The target is a Mor transcription activator family protein from Sphingobacteriaceae.

Target sequence: MPVSKIKSNIEIINELKSTGALKSLVQCGLFPAKVVYHREIYFYVDAKVEAGEKKSHAVREAAIQFNIDERNIYRILKSFSSKFLYIYE

Starting minibinder: MSEKARKLSIILYREMRKLGLSKEKAAEKANSIISVIKDIIGKFSDEQFKKAKRGLKTVAKQIVRKVKSQ

Folding the sequences together gives this model.
């Protein structure tokens, strides 16, 4: 079976942020502005979990901080953790 | 992948190739970026598509500049 490169959405978005291209992609309308907002939610939760906080507690805190339902936060986390399996070339 | 997504991927690929990125790296970067939002691109109006096309030249420069600086 051909092996494709696997990158998660968060890895791709972080690379784009580091190059300055994420802002350009939003400005030209290719990426919706909510991608930037959702990335901040992802990192808010990730930072708390990396510091030792239980994921369910971090999600609850994020729900309060960003005024968003916990279910939507779990969807954001799942979406940004997803990996694209693609056949290169 | 929608026809609009394929066209934007090709444009991004070509712009990065013009700037000296290898075939493999340019294809990887173009596919990665477009795949994140491919479902949204399929719904673009002609004006959204034209705006996106103009923005891809800047995106390509930013990506290649970062790759060359490493």
């Amino acid at each position: 079976m051909p092996v494709s490169k696997i990158k998660s959405n968060i890895e791709i978005i972080n690379e784009l942020k580091s190059t300055g291209a994420l802002k350009s992609l939003v400005q030209c309308g290719l990426f919706p502005a909510k991608v930037v907002y959702h990335r901040e939610i992802y990192f808010y939760v990730d930072a708390k979990v990396e510091a030792g906080e239980k994921k369910s507690h971090a999600v609850r805190e994020a729900a309060i901080q960003f005024n968003i339902d916990e279910r939507n936060i779990y969807r954001i986390l799942k979406s940004f953790s997803s990996k694209f399996l693609y056949i290169y070339e | 992948m929608s026809e609009k997504a394929r066209k934007l991927s090709i444009i991004l690929y070509r712009e990065m190739r013009k700037l000296g990125l290898s075939k493999e790296k340019a294809a990887e970067k173009a596919n990665s970026i477009i795949s994140v939002i491919k479902d949204i691109i399929g719904k673009f109006s002609d004006e959204q598509f034209k705006k996106a096309k103009r923005g891809l030249k800047t995106v390509a420069k930013q990506i290649v500049r970062k790759v060359k600086s490493q």

All structures and binding changes here come from a computer model's assessment of each variant, and none is measured.

The first variant is Ile33Leu+Val59Trp. In the starting binder, Ile33 on helix 2 rests against target Leu16, Leu25 and Phe31, while Val59 on helix 3 meets target Ser24 and Leu25. The edited sequence is predicted to bind more loosely, so the starting design remains the current lead. No reliable bound arrangement emerges. Tryptophan may be too bulky for the valine's place, but the two edits cannot be separated.

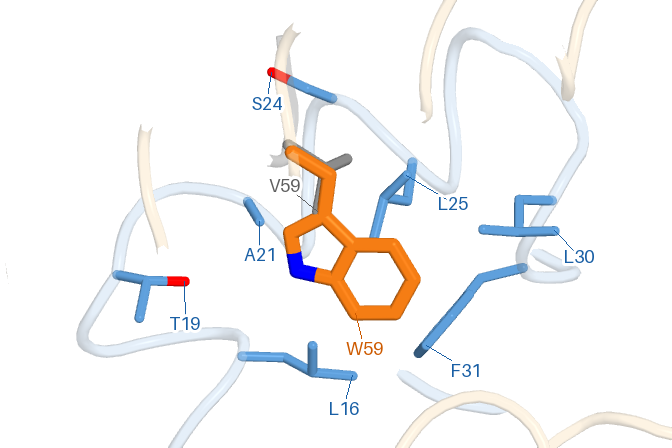
Val59Trp near target Ser24 and Leu25, with the old side chain gray, the new one orange and target residues blue. The close-ups each come from a single predicted structure, whose polar contacts are dashed; the text counts only contacts that most of the models share.

Lys23Ala+Ala27Ile changes two helix 2 residues: Lys23 has no lasting contact with the target, and Ala27 touches target Tyr88. For this binder, the modelled association is on par with the current lead, which stays. Neither new side chain holds a contact, while binder Glu28 picks up target Tyr86, so one small contact may simply replace another.

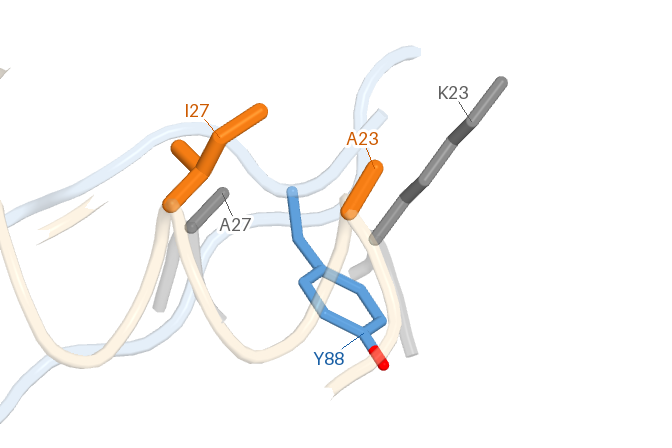
Lys23Ala+Ala27Ile, shown with target Tyr88.

Leu56Ile+Gln62Phe alters helix 3. Leu56 only grazes target Leu30, whereas Gln62 lies against target Ala21 and hydrogen bonds to Ser24 and the Gly20 backbone. With these edits present, the binder's hold is expected to loosen. The model cannot place this variant with confidence, so the cause is uncertain, although phenylalanine cannot supply glutamine's side-chain hydrogen bonds.

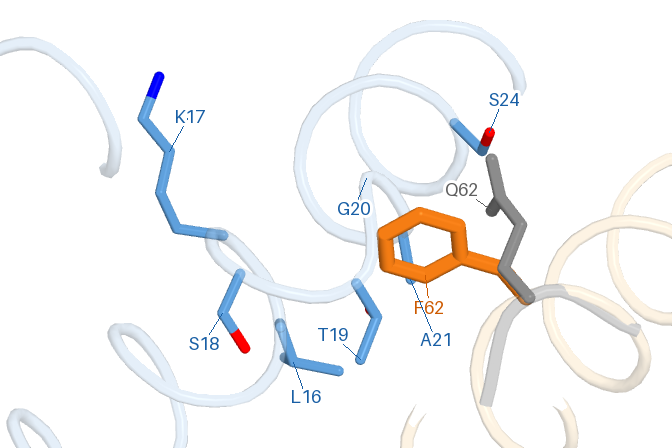
Gln62Phe, laid onto the earlier design's pose, beside target Gly20, Ala21 and Ser24.

Consider Glu28Ile+Ile40Arg, both on helix 2. Glu28 just reaches target Lys7, and Ile40 leans on target Pro32. The pair greatly helps predicted binding and becomes the current lead. Ile28 lies against target Tyr86 and Tyr88, while Arg40 keeps Pro32 and hydrogen bonds to the backbone of target Gly29 and Leu30. Arginine's reach and donor groups plausibly suit this loop's carbonyls, and isoleucine offers a nonpolar surface to the strand's rings. Either edit, or both, could account for the gain.

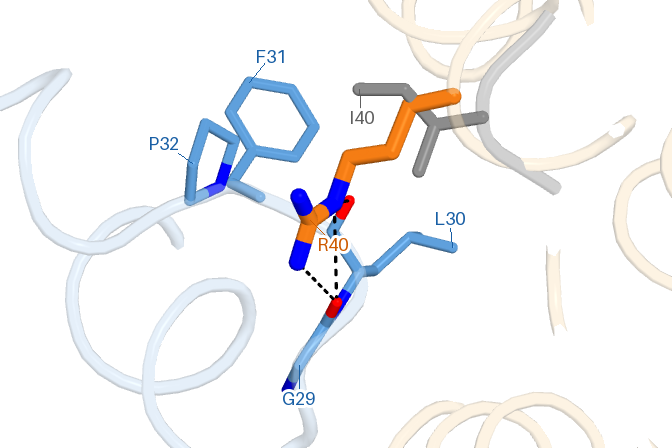
Ile40Arg at the target loop from Gly29 to Pro32.

In Ala52Ser+Ile63Met, both sites are on helix 3. Ala52 touches target Leu30 and shares a backbone hydrogen bond with Cys28, and Ile63 skims target Leu16, Thr19 and Ala21. This sequence is predicted to bind far more loosely and is dropped. Ser52 still meets Leu30, and Met63 settles against target Glu15, Leu16, Thr19 and Ala21. However, binder Arg40 loses its bond to Leu30, and helix 2 gives up contacts with target Phe31 and Phe84. Extra packing on one helix may unseat the other.

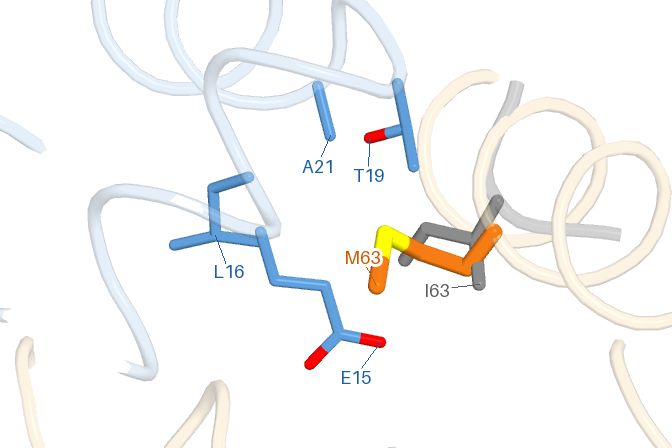
Ile63Met among target Glu15, Leu16, Thr19 and Ala21.

Ala27Pro+Gln62Phe replaces an alanine that now brushes target Tyr86 and the glutamine bonded to target Gly20 and Ser24. The computed association is disfavored relative to the current lead. Pro27 makes no consistent contact, and Phe62 covers target Gly20, Ala21 and Ser24 without hydrogen bonding. Both the missing bonds and proline's tendency to disturb a helix are plausible costs.

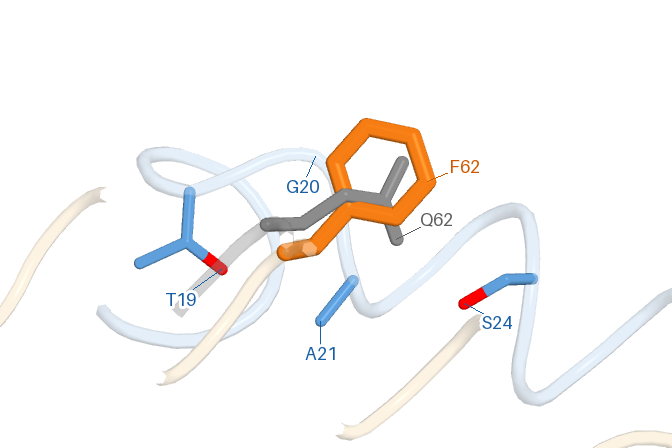
Gln62Phe with target Thr19, Gly20, Ala21 and Ser24.

Arg40Gln+Phe44Leu changes the arginine bonded to the backbone of target Gly29 and Leu30, along with a binder loop residue that presses on Leu30. With this pair in place, the predicted hold loosens. Gln40 touches Leu30 but keeps only the Gly29 bond, Leu44 scarcely reaches the target, and binder Ile41 loses Leu30. The smaller side chains probably enclose the target loop less well.

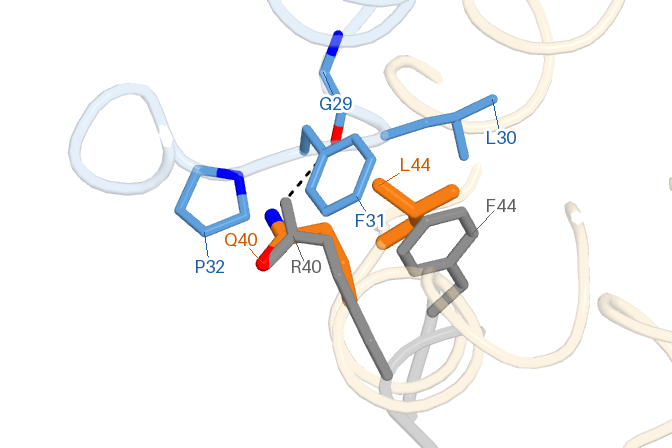
Arg40Gln+Phe44Leu beside target Gly29, Leu30, Phe31 and Pro32.

Under Phe44Ser+Lys51Phe, which replaces the ring against target Leu30 and a helix 3 lysine against target Cys28, predicted affinity goes down sharply. Phe51 retains the Cys28 contact, but Ser44 has no stable partner on the target, and binder Arg40 loses its bond to target Gly29. As with the preceding variant, the result fits a need for a large hydrophobic residue at binder position 44, though neither tests it alone.

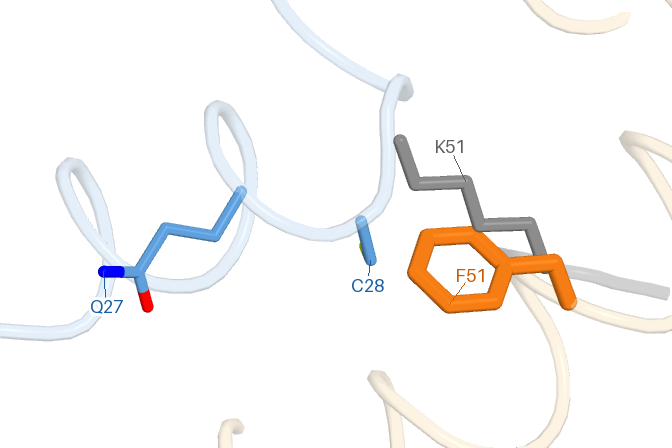
Lys51Phe next to target Gln27 and Cys28.

Take Val36Phe on its own. This helix 2 valine nestles among target Asn9, Ile12, Ile13 and Phe31. The edit hurts predicted binding. Phe36 keeps those neighbors except Ile12, which binder Ser32 also loses. The site appears to suit a compact side chain, and a ring may push the helix out of position.

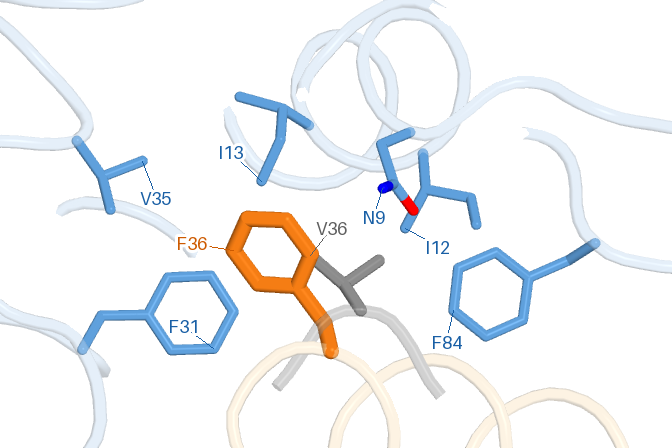
Val36Phe among target Asn9, Ile12, Ile13 and Phe31.

Next under evaluation is Ile28Glu+Ser32Met. Binder Ile28 lies on target Tyr86 and Tyr88, and Ser32, one helical turn along, touches target Ile12 and Phe84. The result is a tighter predicted binder and becomes the current lead. Met32 spans target Lys7, Ile12, Glu15 and Tyr86, the restored Glu28 touches Tyr88, and binder Lys29 forms a salt bridge with Glu15. Methionine's flexible length may fill the space between the target's helix and strands, although its share is not isolated. Of the earlier accepted pair, only Ile40Arg is carried forward.

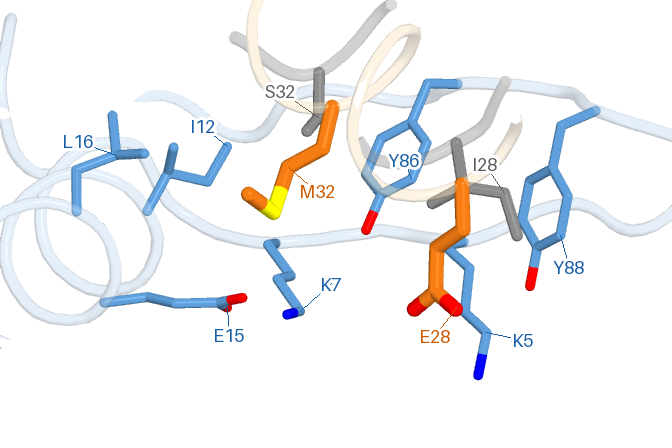
Ile28Glu+Ser32Met with target Lys7, Ile12, Glu15, Tyr86 and Tyr88.

Gln62Met+Ile63Val exchanges the glutamine bonded to target Gly20 and Ser24 and an isoleucine that lightly touches target Thr19 and Ala21. The sequence is modelled as binding much more loosely. Met62 rests on Gly20 and Ala21 with neither hydrogen bond, and Val63 makes only glancing contact. Methionine is close to glutamine in size, which suggests that polarity matters here, though the valine may contribute to the loss.

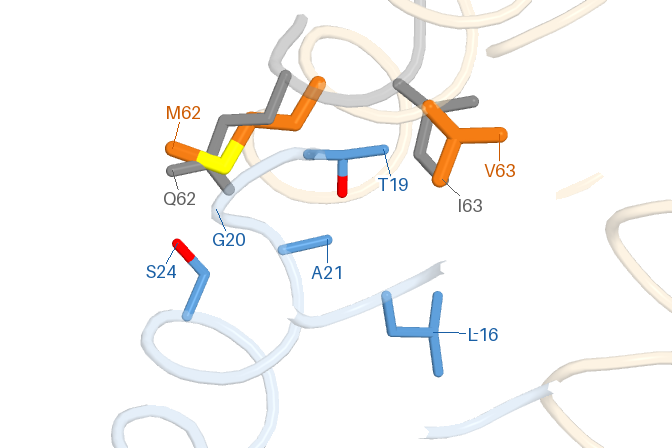
Gln62Met+Ile63Val near target Leu16, Gly20, Ala21 and Ser24.

Ala52Ile+Gln62Leu changes the same hydrogen-bonding glutamine together with the alanine against target Leu30. For this binder, predicted association is strongly disfavored relative to the current lead. Ile52 reaches target Cys28, Gly29 and Leu30, Leu62 retains only target Ala21, and binder Arg40 loses its Gly29 bond. A branched residue at position 52 may crowd the target loop, compounding the loss of glutamine's bonds.

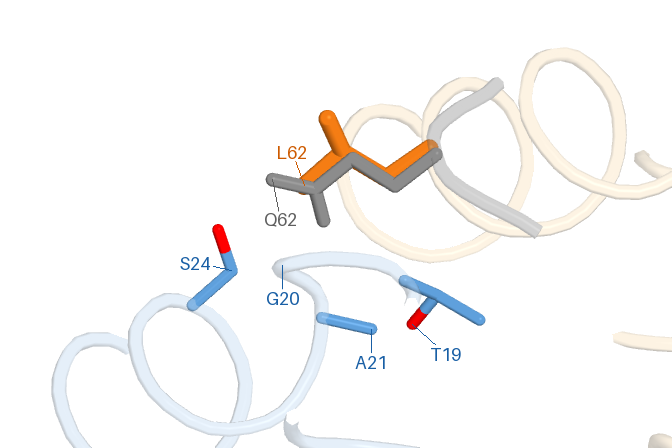
Gln62Leu beside target Gly20, Ala21 and Ser24.

Met32Leu+Ile33Tyr edits neighbors on helix 2. Met32 contacts target Lys7, Ile12, Glu15 and Tyr86, and Ile33 contacts target Leu16. With both edits present, the hold is expected to loosen. Leu32 no longer reaches Glu15, while Tyr33 hydrogen bonds to it and lies against Ile12 and Leu16. Binder Ala27, Asn31 and Val36 lose target Tyr88, Tyr86 and Phe31, respectively, so the new bond may come at the price of a poorer fit along the helix.

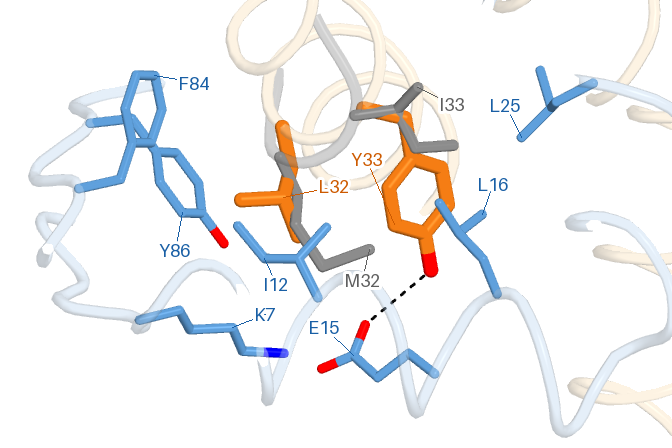
Met32Leu+Ile33Tyr with target Lys7, Ile12, Glu15, Leu16 and Tyr86.

Consider Ala27Ser, a single edit where the binder touches target Tyr88. It helps predicted binding, and this variant becomes the current lead. Ser27 stays against Tyr88, binder Glu24 gains contact with target Glu89, and binder Asn31 hydrogen bonds to the backbone of target Ile87. The serine itself shows no hydrogen bond to the target, so its benefit is probably indirect, perhaps a better seating of helix 2 along the strand.

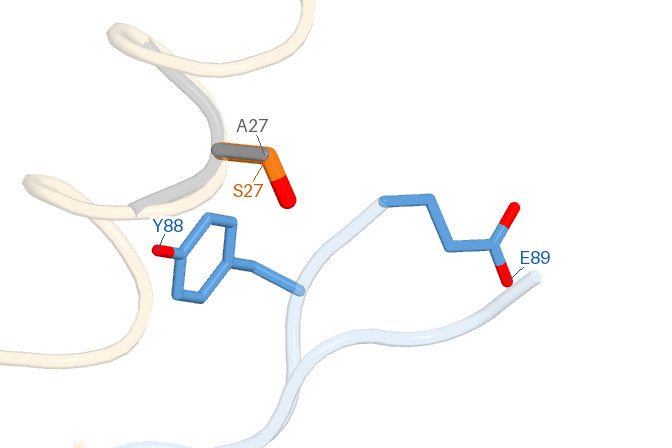
Ala27Ser beside target Tyr88 and Glu89.

Ser27Arg+Glu28Gln replaces two residues that touch target Tyr88, with Glu28 also forming a salt bridge to target Lys5. Under these edits, computed affinity falls steeply. Arg27 finds no lasting contact, and Gln28 meets target Tyr86 and Tyr88 but lacks the salt bridge. The newly gained contacts of binder Glu24 and Asn31 disappear too. Arginine's bulk and a more positive charge near Lys5 could each be responsible.

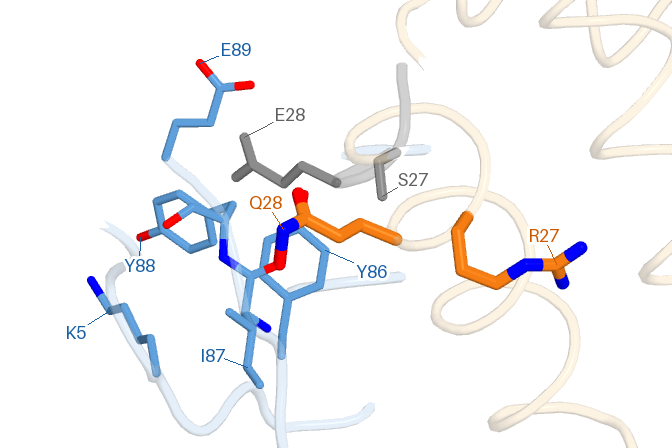
Ser27Arg+Glu28Gln with target Lys5, Tyr86 and Tyr88.

Now under evaluation is Ile33Val+Lys38Glu. On helix 2, Ile33 rests on target Leu16, while Lys38 has no regular target partner. The result is a far looser predicted binder than the current lead. Val33 only grazes target Leu16 and Leu25, and Glu38 still has no partner. Binder Asn31 and Arg40 lose their bonds to target Ile87 and Gly29, respectively. Thinner packing at position 33 may matter, but the contacts do not reveal what the charge reversal does.

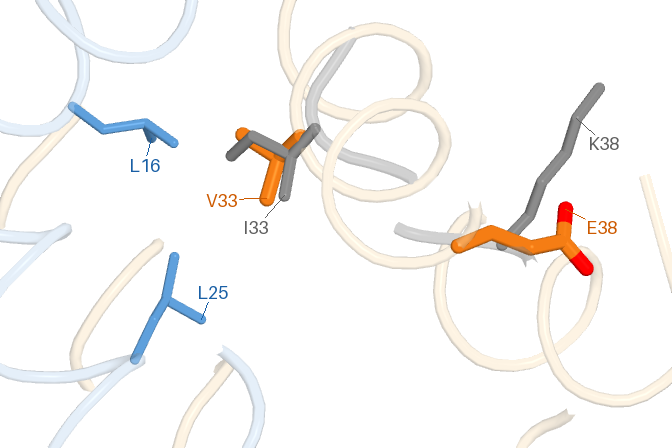
Ile33Val+Lys38Glu, shown with target Leu16 and Leu25.

Val36Phe is tried on the current lead, where the valine touches target Ile12, Phe31 and Phe84. The sequence is predicted to bind more loosely. Phe36 adds target Asn9 and Ile13 but gives up Phe84, and binder Glu24 and Asn31 lose their links to target Glu89, Tyr86 and Ile87. A loss in two backgrounds strengthens the inference that the ring is too large here.

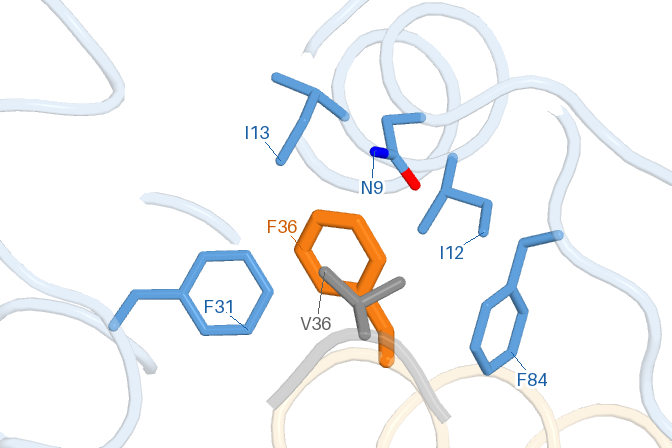
Val36Phe with target Asn9, Ile12, Ile13, Phe31 and Phe84.

Met16Leu+Val36Phe changes that same valine, against target Ile12, Phe31 and Phe84, plus a helix 1 methionine with no persistent target contact. The modelled association is strongly disfavored relative to the current lead. Phe36 keeps the valine's partners and adds target Asn9 and Ile13, while binder Leu16 makes no steady contact. The drop exceeds that for Val36Phe alone, which implicates Met16Leu in this background. The interface contacts do not explain it, and altered packing within the binder is one possibility.

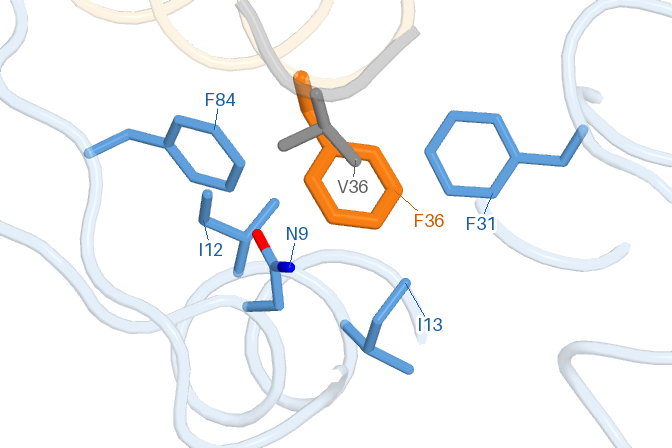
Val36Phe in the Met16Leu+Val36Phe variant, amid target Ile12, Phe31 and Phe84.

The best design overall carries Ala27Ser+Ser32Met+Ile40Arg. It is predicted to bind far better than the start, with a confidently modelled interface.

Final sequence: MSEKARKLSIILYREMRKLGLSKEKASEKANMIISVIKDRIGKFSDEQFKKAKRGLKTVAKQIVRKVKSQ

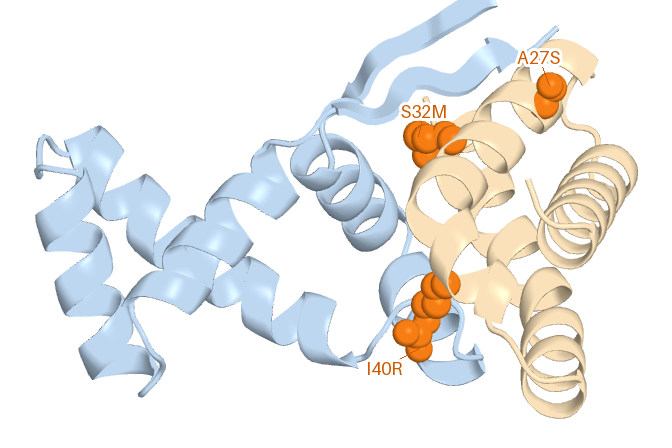
The whole final complex, with the target pale blue, the binder pale orange and the side chains from Ala27Ser+Ser32Met+Ile40Arg as orange spheres.

The predictions favor a binder with a closely fitted hydrophobic center and polar anchors around it. On helix 2, that means a long, flexible Met32 against target Ile12, Glu15 and Tyr86, Ile33 against target Leu16, and a compact Val36 against target Ile12, Phe31 and Phe84. Binder Ile37, Ile41, Phe44 and a small Ala52 surround target Leu30, while binder Val59 covers target Ser24 and Leu25.

The favored anchors often engage the target's backbone. Binder Arg40 donates hydrogen bonds to target Gly29 and Leu30, the Gln62 amide bonds to target Gly20 and Ser24, and Asn31 bonds to target Ile87. A small serine suits binder position 27 beside target Tyr88, and binder Glu28 and Lys29 offer opposite charges to target Lys5 and Glu15.

The clearest thing to avoid is phenylalanine at binder position 36, which lowers predicted binding on its own. With less certainty, because the edits come in pairs, the predictions also disfavor nonpolar replacements for Gln62, smaller residues in place of Arg40 or Phe44, larger ones in place of Ala52, changes to Ile33, and a more positive charge at positions 27 and 28. Added contacts alone are a poor guide, since several variants gain packing, lose an existing hydrogen bond and are predicted to bind more weakly.